The target is a YrhB domain-containing protein from Actinomycetes.

Target sequence: MILRDAWHRAQEMLDSTIRVRHPVEIVICAVVEHETAWAFAYNTRPFLENADFLAGLVGNGPVVVPKNGDSPFLASSARPILEQLDQLDQLASEA

Starting minibinder: SRHESDVELTLDAADRLLARVRRNGIPSSDVVLRFPDDEATVRVRVAGSGVSPSDPANEDAVLDAVVAALRA

Backbone model:
């Protein structure tokens, strides 16, 4: 799975979840590549472009897009995303 | 100390950069990709002396310069 495909899948995930009933535009602002998944950070455009902290999302974890084609999911915001992905890979390798 | 500069790439060029980063053993956490707008271009943050491609019109030369800056 290449970056463009993962980016589109992350956008679809946002369209079906975070963007539903949210009155303010939400954009992808960063990406991190892991060996088995992509992770996309997002927030509102006013927050990112104008520092409008009142419009910003708080506590939102990144969208994870697995490279194997599994469904995207939202990760926790409580830990660094690369640590979460490392742990998931370790658990999968024990199967 | 280190200074940082940004290089703008298309999504496809950024994907090719990340493949080179992996082949060169550079941690992916050293490469920050940011989306400056909805045109699906990315800004790659690079540390060190900056990015000086031998031929700015040649994608391979640009990507090689980014990897070199990351390894410095």
């Amino acid at each position: 799975m290449i970056l463009r495909d993962a980016w589109h899948r992350a956008q679809e995930m946002l369209d079906s979840t975070i963007r539903v009933r949210h009155p303010v535009e939400i954009v992808i602002c960063a990406v991190v590549e892991h060996e088995t998944a992509w992770a996309f950070a997002y927030n509102t455009r006013p927050f990112l472009e104008n520092a409008d902290f009142l419009a910003g999302l708080v506590g939102n974890g990144p969208v994870v897009v697995p490279k194997n084609g599994d469904s995207p999911f939202l990760a926790s915001s409580a830990r660094p995303i690369l640590e979460q992905l490392d742990q998931l890979d370790q658990l999968a390798s024990e199967a | 100390s280190r200074h940082e500069s940004d290089v703008e790439l298309t999504l496809d060029a950024a994907d090719r950069l990340l493949a080179r980063v992996r082949r060169n053993g550079i941690p992916s956490s050293d490469v920050v990709l940011r989306f400056p707008d909805d045109e699906a271009t990315v800004r790659v943050r690079v540390a060190g002396s900056g990015v000086s491609p031998s031929d700015p019109a040649n994608e391979d030369a640009v990507l090689d310069a980014v990897v070199a800056a990351l390894r410095a």

Every structure and outcome here is a computer prediction, not a laboratory measurement.

If T41R were made, would binding to the target suffer? The binder's T41 sits in its third strand and has no steady contact with the target.

No, binding is predicted to improve, and T41R is carried forward. R41 makes no lasting contact either. Elsewhere, the binder's A40 settles against target W7, and its S28 shifts a hydrogen bond from the backbone of target E33 to the side chain, so the benefit may be indirect.

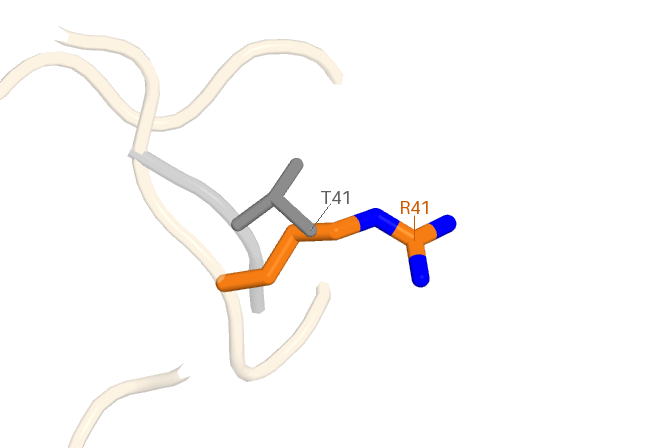
T41R, with no target residue near enough to draw; close-ups show the old side chain in gray, the new in orange and target residues in blue. In every panel, a dashed line is a polar contact in that particular model; the text goes by what most predictions agree on, which may be fewer bonds.

Could V31I give the binder a tighter hold? The binder's V31 lies in a loop and only grazes the target's V31 and V32.

No, the predicted hold is far looser, with no reliable placement on the target. Isoleucine adds just one carbon, and such light contacts do not explain the loss.

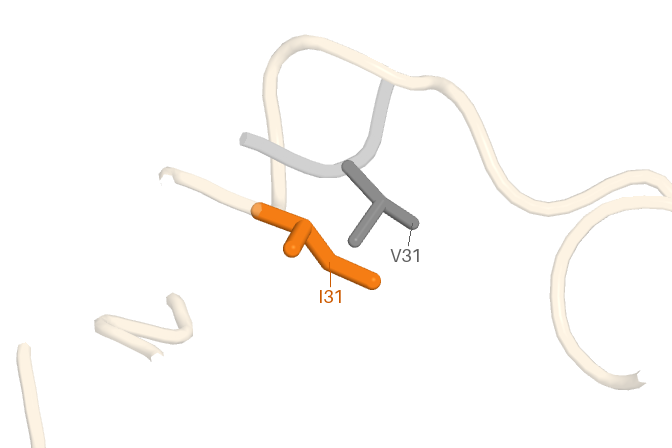
V31I, with no target residue close enough to show.

What is the best estimate for D37N: does it strengthen, weaken or preserve binding? D37, in a binder loop, brushes target R45.

It preserves binding, by this estimate, and is not kept. N37 hydrogen-bonds to R45, but giving up a negative charge near arginine may offset that gain.

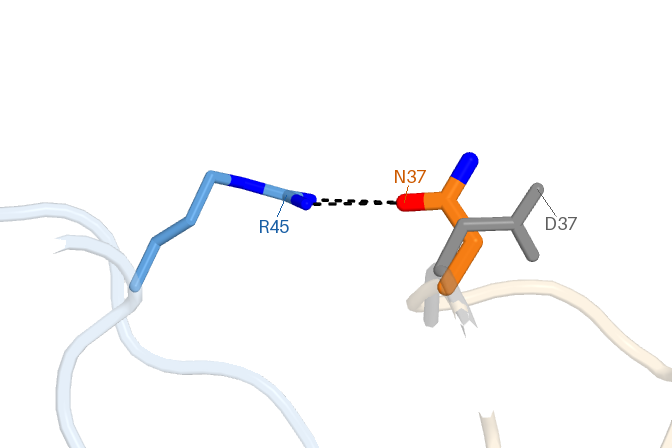
D37N beside target R45.

Does the D37N/S54A variant weaken or strengthen the association? The binder's D37 again starts out brushing target R45, while its loop residue S54 has no steady contact.

It strengthens the predicted association, and both edits join T41R in the best design so far. N37 bonds to R45 as before, and A54 stays off the target. Since D37N alone changed little, S54A seems to matter, by itself or in combination, though its contacts do not show why.

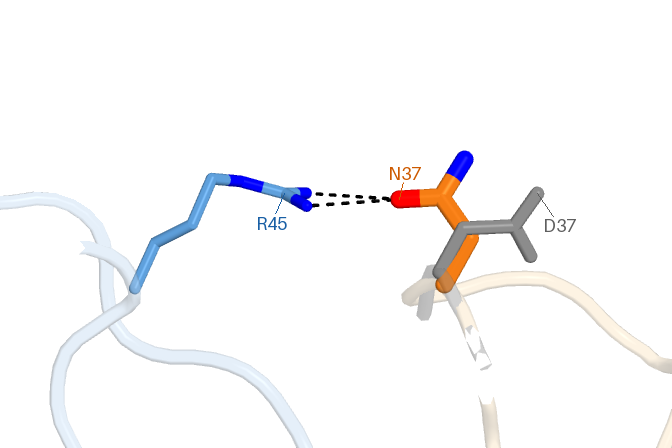
D37N from this round's pair, with target R45.

If L11Q/L18I/F35Y were made, would binding suffer? In the binder's first helix, L11 rests against target L3, R4 and W7, and L18 against E33 and W38. The binder's F35, in its second strand, nestles among target W7, I28, C29, A30, V31 and F40 and pairs backbones with C29.

Yes, predicted binding suffers badly, and no dependable complex emerges. Glutamine and tyrosine bring polar groups to largely oily patches, while isoleucine moves the branch point. Any of these could spoil the fit.

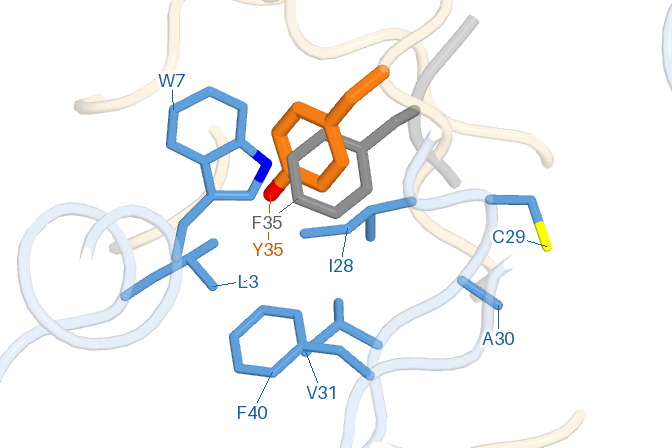
F35Y with target L3, W7, I28, C29, A30, V31 and F40.

Could V31I/P56F tighten the hold? Both are binder loop positions: V31 skims target V31 and V32, and P56 has no regular contact.

No, the modelled hold is much looser. I31 keeps the same faint contacts, and F56 finds no partner. Replacing a rigid proline with a bulky ring might unsettle its loop, but this pair alone cannot show which edit is responsible.

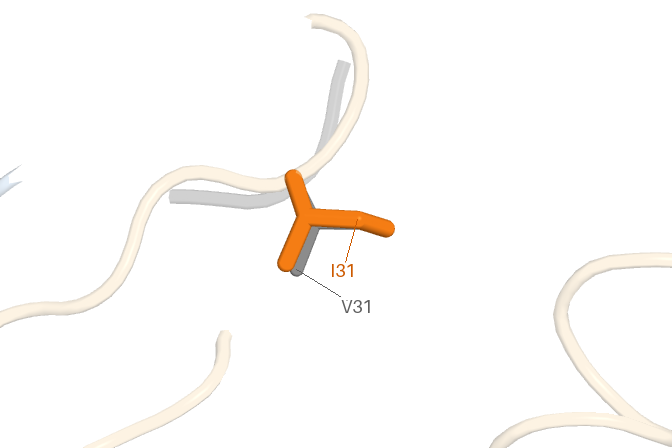
V31I from this round's pair, with no target residue in drawing range.

Is V31I alone estimated to strengthen, weaken or preserve binding, now that the binder carries D37N/S54A? Its V31 still only skims target V31 and V32.

It weakens binding, by this estimate. I31 touches the same residues lightly, while the binder's S28 stops resting against target E33. The drop is smaller than in the previous round, suggesting that P56F added harm there.

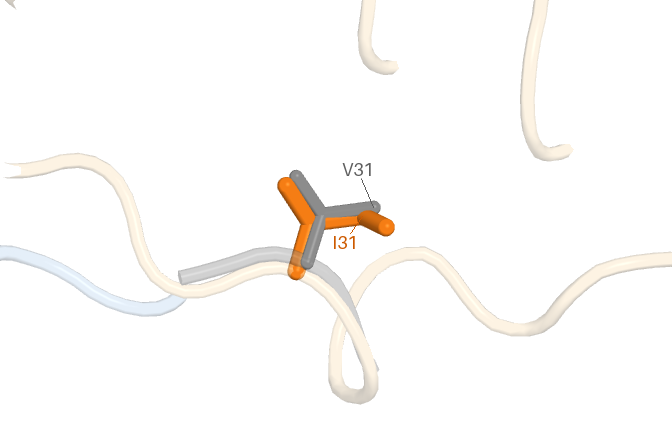
V31I on its own, with no target residue near enough to appear.

Does D15E weaken or strengthen the association? D15, in the binder's first helix, lies against target L3 and hydrogen-bonds to its backbone.

It greatly weakens the predicted association. Yet E15 touches both I2 and L3 and bonds to the backbones of L3 and R4, so the contacts do not account for the result. The shorter aspartate may meet the start of this target helix with less strain.

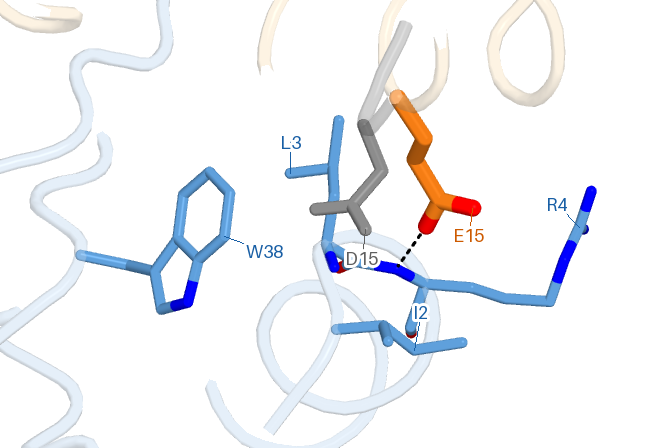
D15E with target I2, L3, R4 and W38.

Would binding suffer if A19E were made? The binder's A19 is in the first helix and has no steady target contact.

Yes, binding is expected to suffer. E19 gains no partner, leaving the cause unclear, although a small alanine may suit this helix better than a charged side chain.

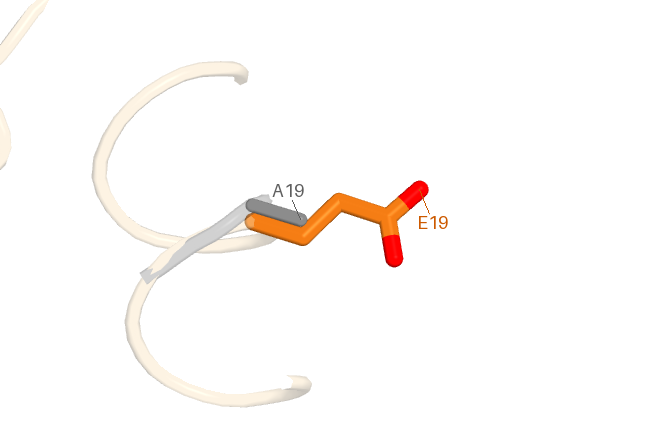
A19E, with no target residue close enough to draw.

Could V51L give a tighter hold? V51 sits in a binder loop without any lasting contact with the target.

No, the computed hold is looser. L51 also stays off the target, so the larger side chain perhaps disturbs the binder's own packing.

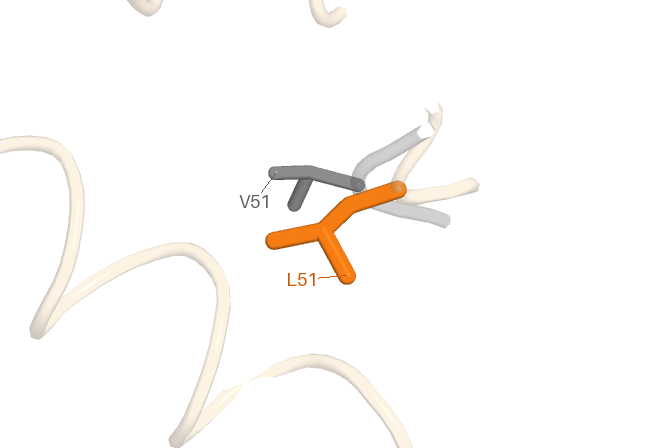
V51L, with the earlier binder overlaid on the new pose and no target residue in range.

By the best estimate, does A13L/V31I/A47P strengthen, weaken or preserve binding? The binder's A13, in the first helix, and A47, in the third strand, have no steady contacts, and its V31 grazes target V31 and V32.

It strengthens binding, by this estimate, and all three edits enter the best design so far. L13 and P47 stay clear of the target, and I31 still grazes it. The binder even loses S28's packing and S29's backbone bond with target E33, so contacts do not explain the gain. Because V31I hurt alone, A13L, A47P or both may adjust the fold in a way that accommodates or outweighs it.

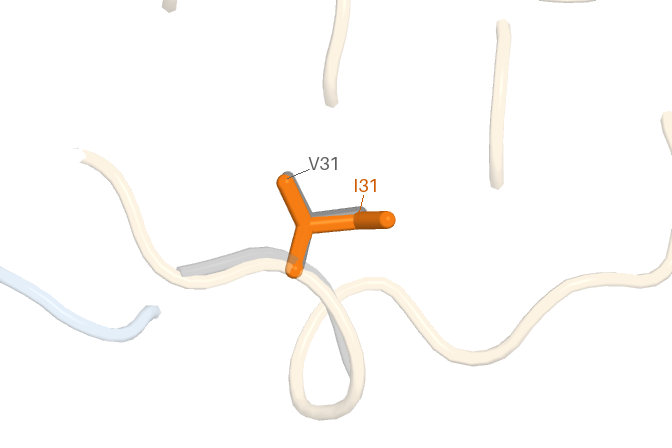
V31I from this round's three edits, with no target residue near enough to show.

Does L18I/I31D/L33F weaken or strengthen the association? The binder's L18 leans on target E33 and W38, and its I31 brushes target V31 and V32. Its L33, in the second strand, packs against target V31 and pairs backbones with it.

It sharply weakens the predicted association, leaving no trustworthy pose. A new charge at 31 or a large ring at 33 could disrupt the strand pairing, and L18I could alter the helix's fit. Their effects cannot be separated.

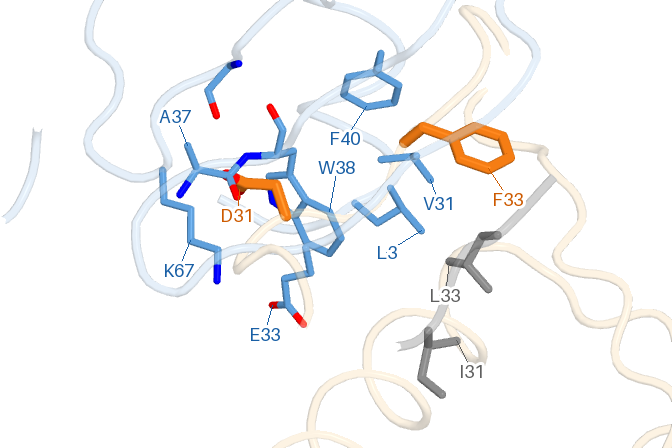
L33F and I31D overlaid on the earlier pose, with target residues including L3, V31, E33, W38 and F40.

If D12L/E39Y were made, would binding suffer? D12, in the binder's first helix, forms a salt bridge with target R4, and its loop residue E39 lightly touches target W7.

Yes, predicted binding suffers greatly. Y39 packs against W7, but L12 merely grazes I2 and R4. The binder's S29 regains its backbone bond with target E33, while its S28, F35 and N37 lose links to E33, F40 and R45, respectively. The missing salt bridge is a plausible cause, though neither edit is tried alone.

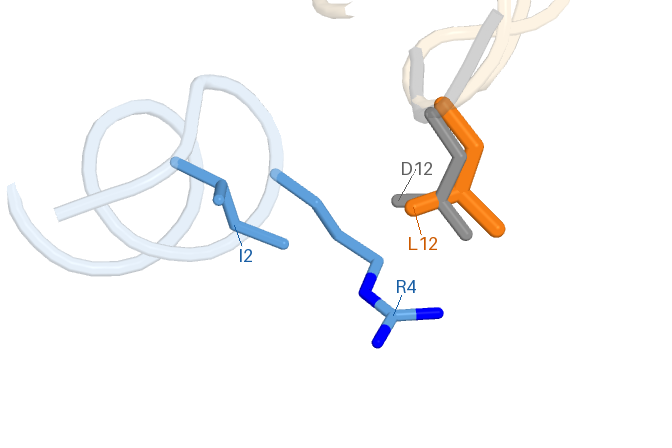
D12L with target I2 and R4.

Could F35I tighten the hold? The binder's F35 lies against target W7, I28, C29, A30, V31 and F40, with a backbone bond to C29.

No, the modelled hold is far looser. I35 keeps that bond and touches C29, A30 and V31, but no longer reaches W7, I28 or F40. The binder's A40 also leaves W7, and a new backbone bond between its N37 and target R45 does not compensate. The smaller side chain probably leaves this hydrophobic site underfilled.

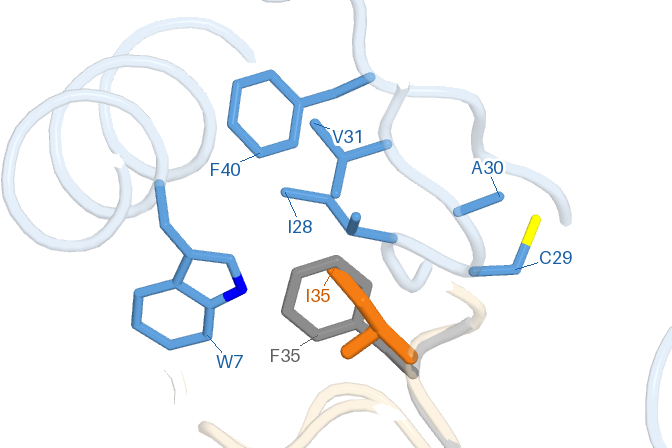
F35I with target W7, I28, C29, A30, V31 and F40.

Would D15F/S29M be estimated to strengthen, weaken or preserve binding? The binder's D15 now rests against target I2 and L3, and its loop residue S29 against L82.

It weakens binding severely, by this estimate, and no credible docking remains. Both edits replace small polar residues with large oily ones. Crowding at 15 would fit the D15E result, but S29M may contribute too.

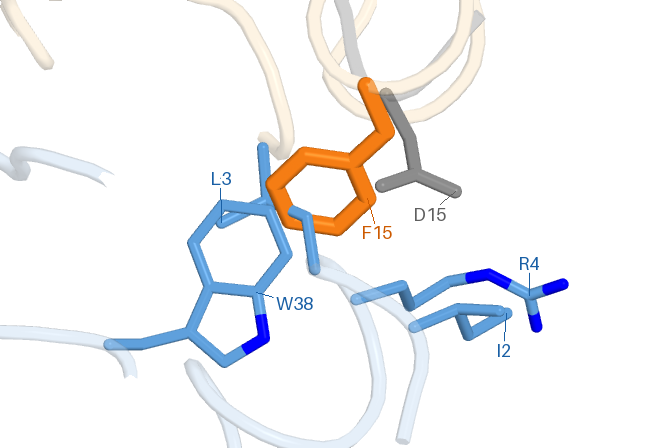
D15F overlaid on the earlier pose, with target I2, L3, R4 and W38.

Does E4D/L33I weaken or strengthen the association? E4, in the binder's first strand, has no steady contact, while its L33 packs and pairs backbones with target V31.

It weakens the predicted association by a wide margin. D4 stays off the target, and I33 keeps both interactions. The binder's S28 and S29 recover contacts with target E33, but its N37 loses the bond to R45 and its A40 leaves W7. Either edit might shift how the binder's sheet sits.

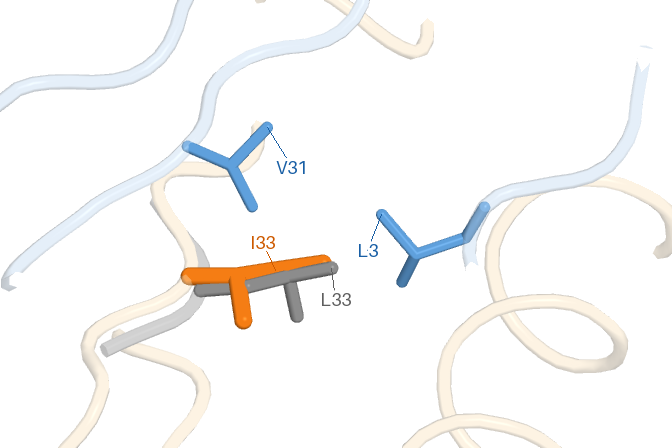
L33I with target L3 and V31.

If A40L were made, would binding suffer? The binder's loop residue A40 sits against target W7.

Yes, binding is predicted to suffer. L40 still meets W7, and the binder's S29 regains its backbone bond with target E33. However, its L11 loses touch with R4 and its N37 with R45, suggesting that the extra bulk nudges the binder out of position.

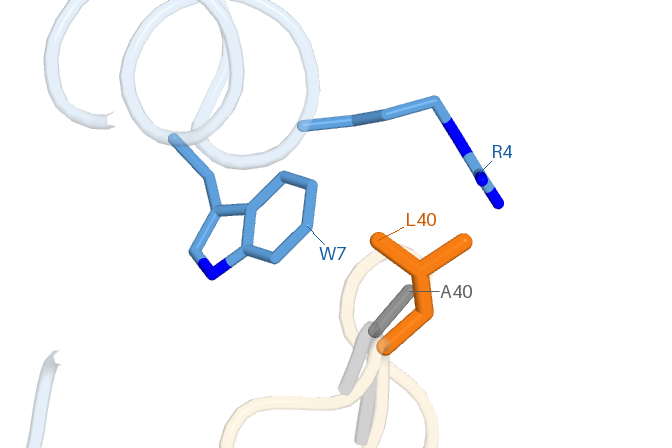
A40L with target R4 and W7.

The best design overall carries A13L/V31I/D37N/T41R/A47P/S54A. It has a confidently modelled interface and is predicted to bind far better than the starting design.

Final sequence: SRHESDVELTLDLADRLLARVRRNGIPSSDIVLRFPNDEARVRVRVPGSGVSPADPANEDAVLDAVVAALRA

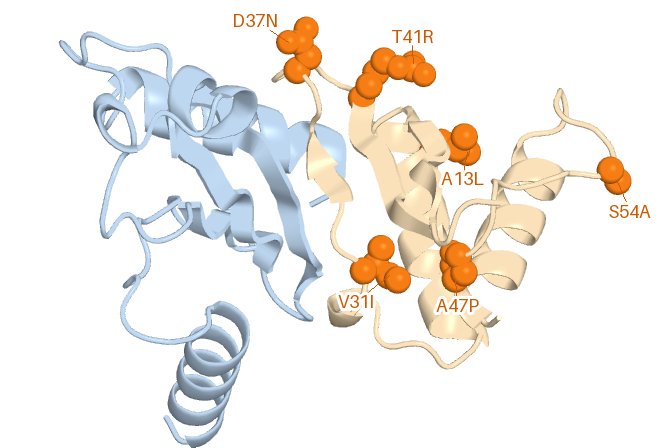
The final complex, with the target pale blue, the binder pale orange and side chains that differ from the start as orange spheres.

The predictions favor a binder strand that pairs with target C29 and V31, with leucine at binder position 33 and phenylalanine at 35 reaching W7, I28 and F40. Alongside it, they favor a helix with L11 against target L3, R4 and W7, and L18 against E33 and W38. That helix also offers an acidic D12 to target R4, a short D15 to I2 and L3, and a basic R22 to E33. Several of these positions change only in groups, and R22 never changes, so their individual importance is uncertain.

In the binder's loops, the favored design places a small A40 against target W7 and hydrogen-bonds S28 to E33 and N37 to R45. Its unedited D38 ends up bonding to target Q11 and the I28 backbone and forming a salt bridge with R19.

The predictions discourage shrinking the binder's F35, lengthening D15 or enlarging A40. They also show that extra contacts need not help, and that positions away from the target can matter in either direction.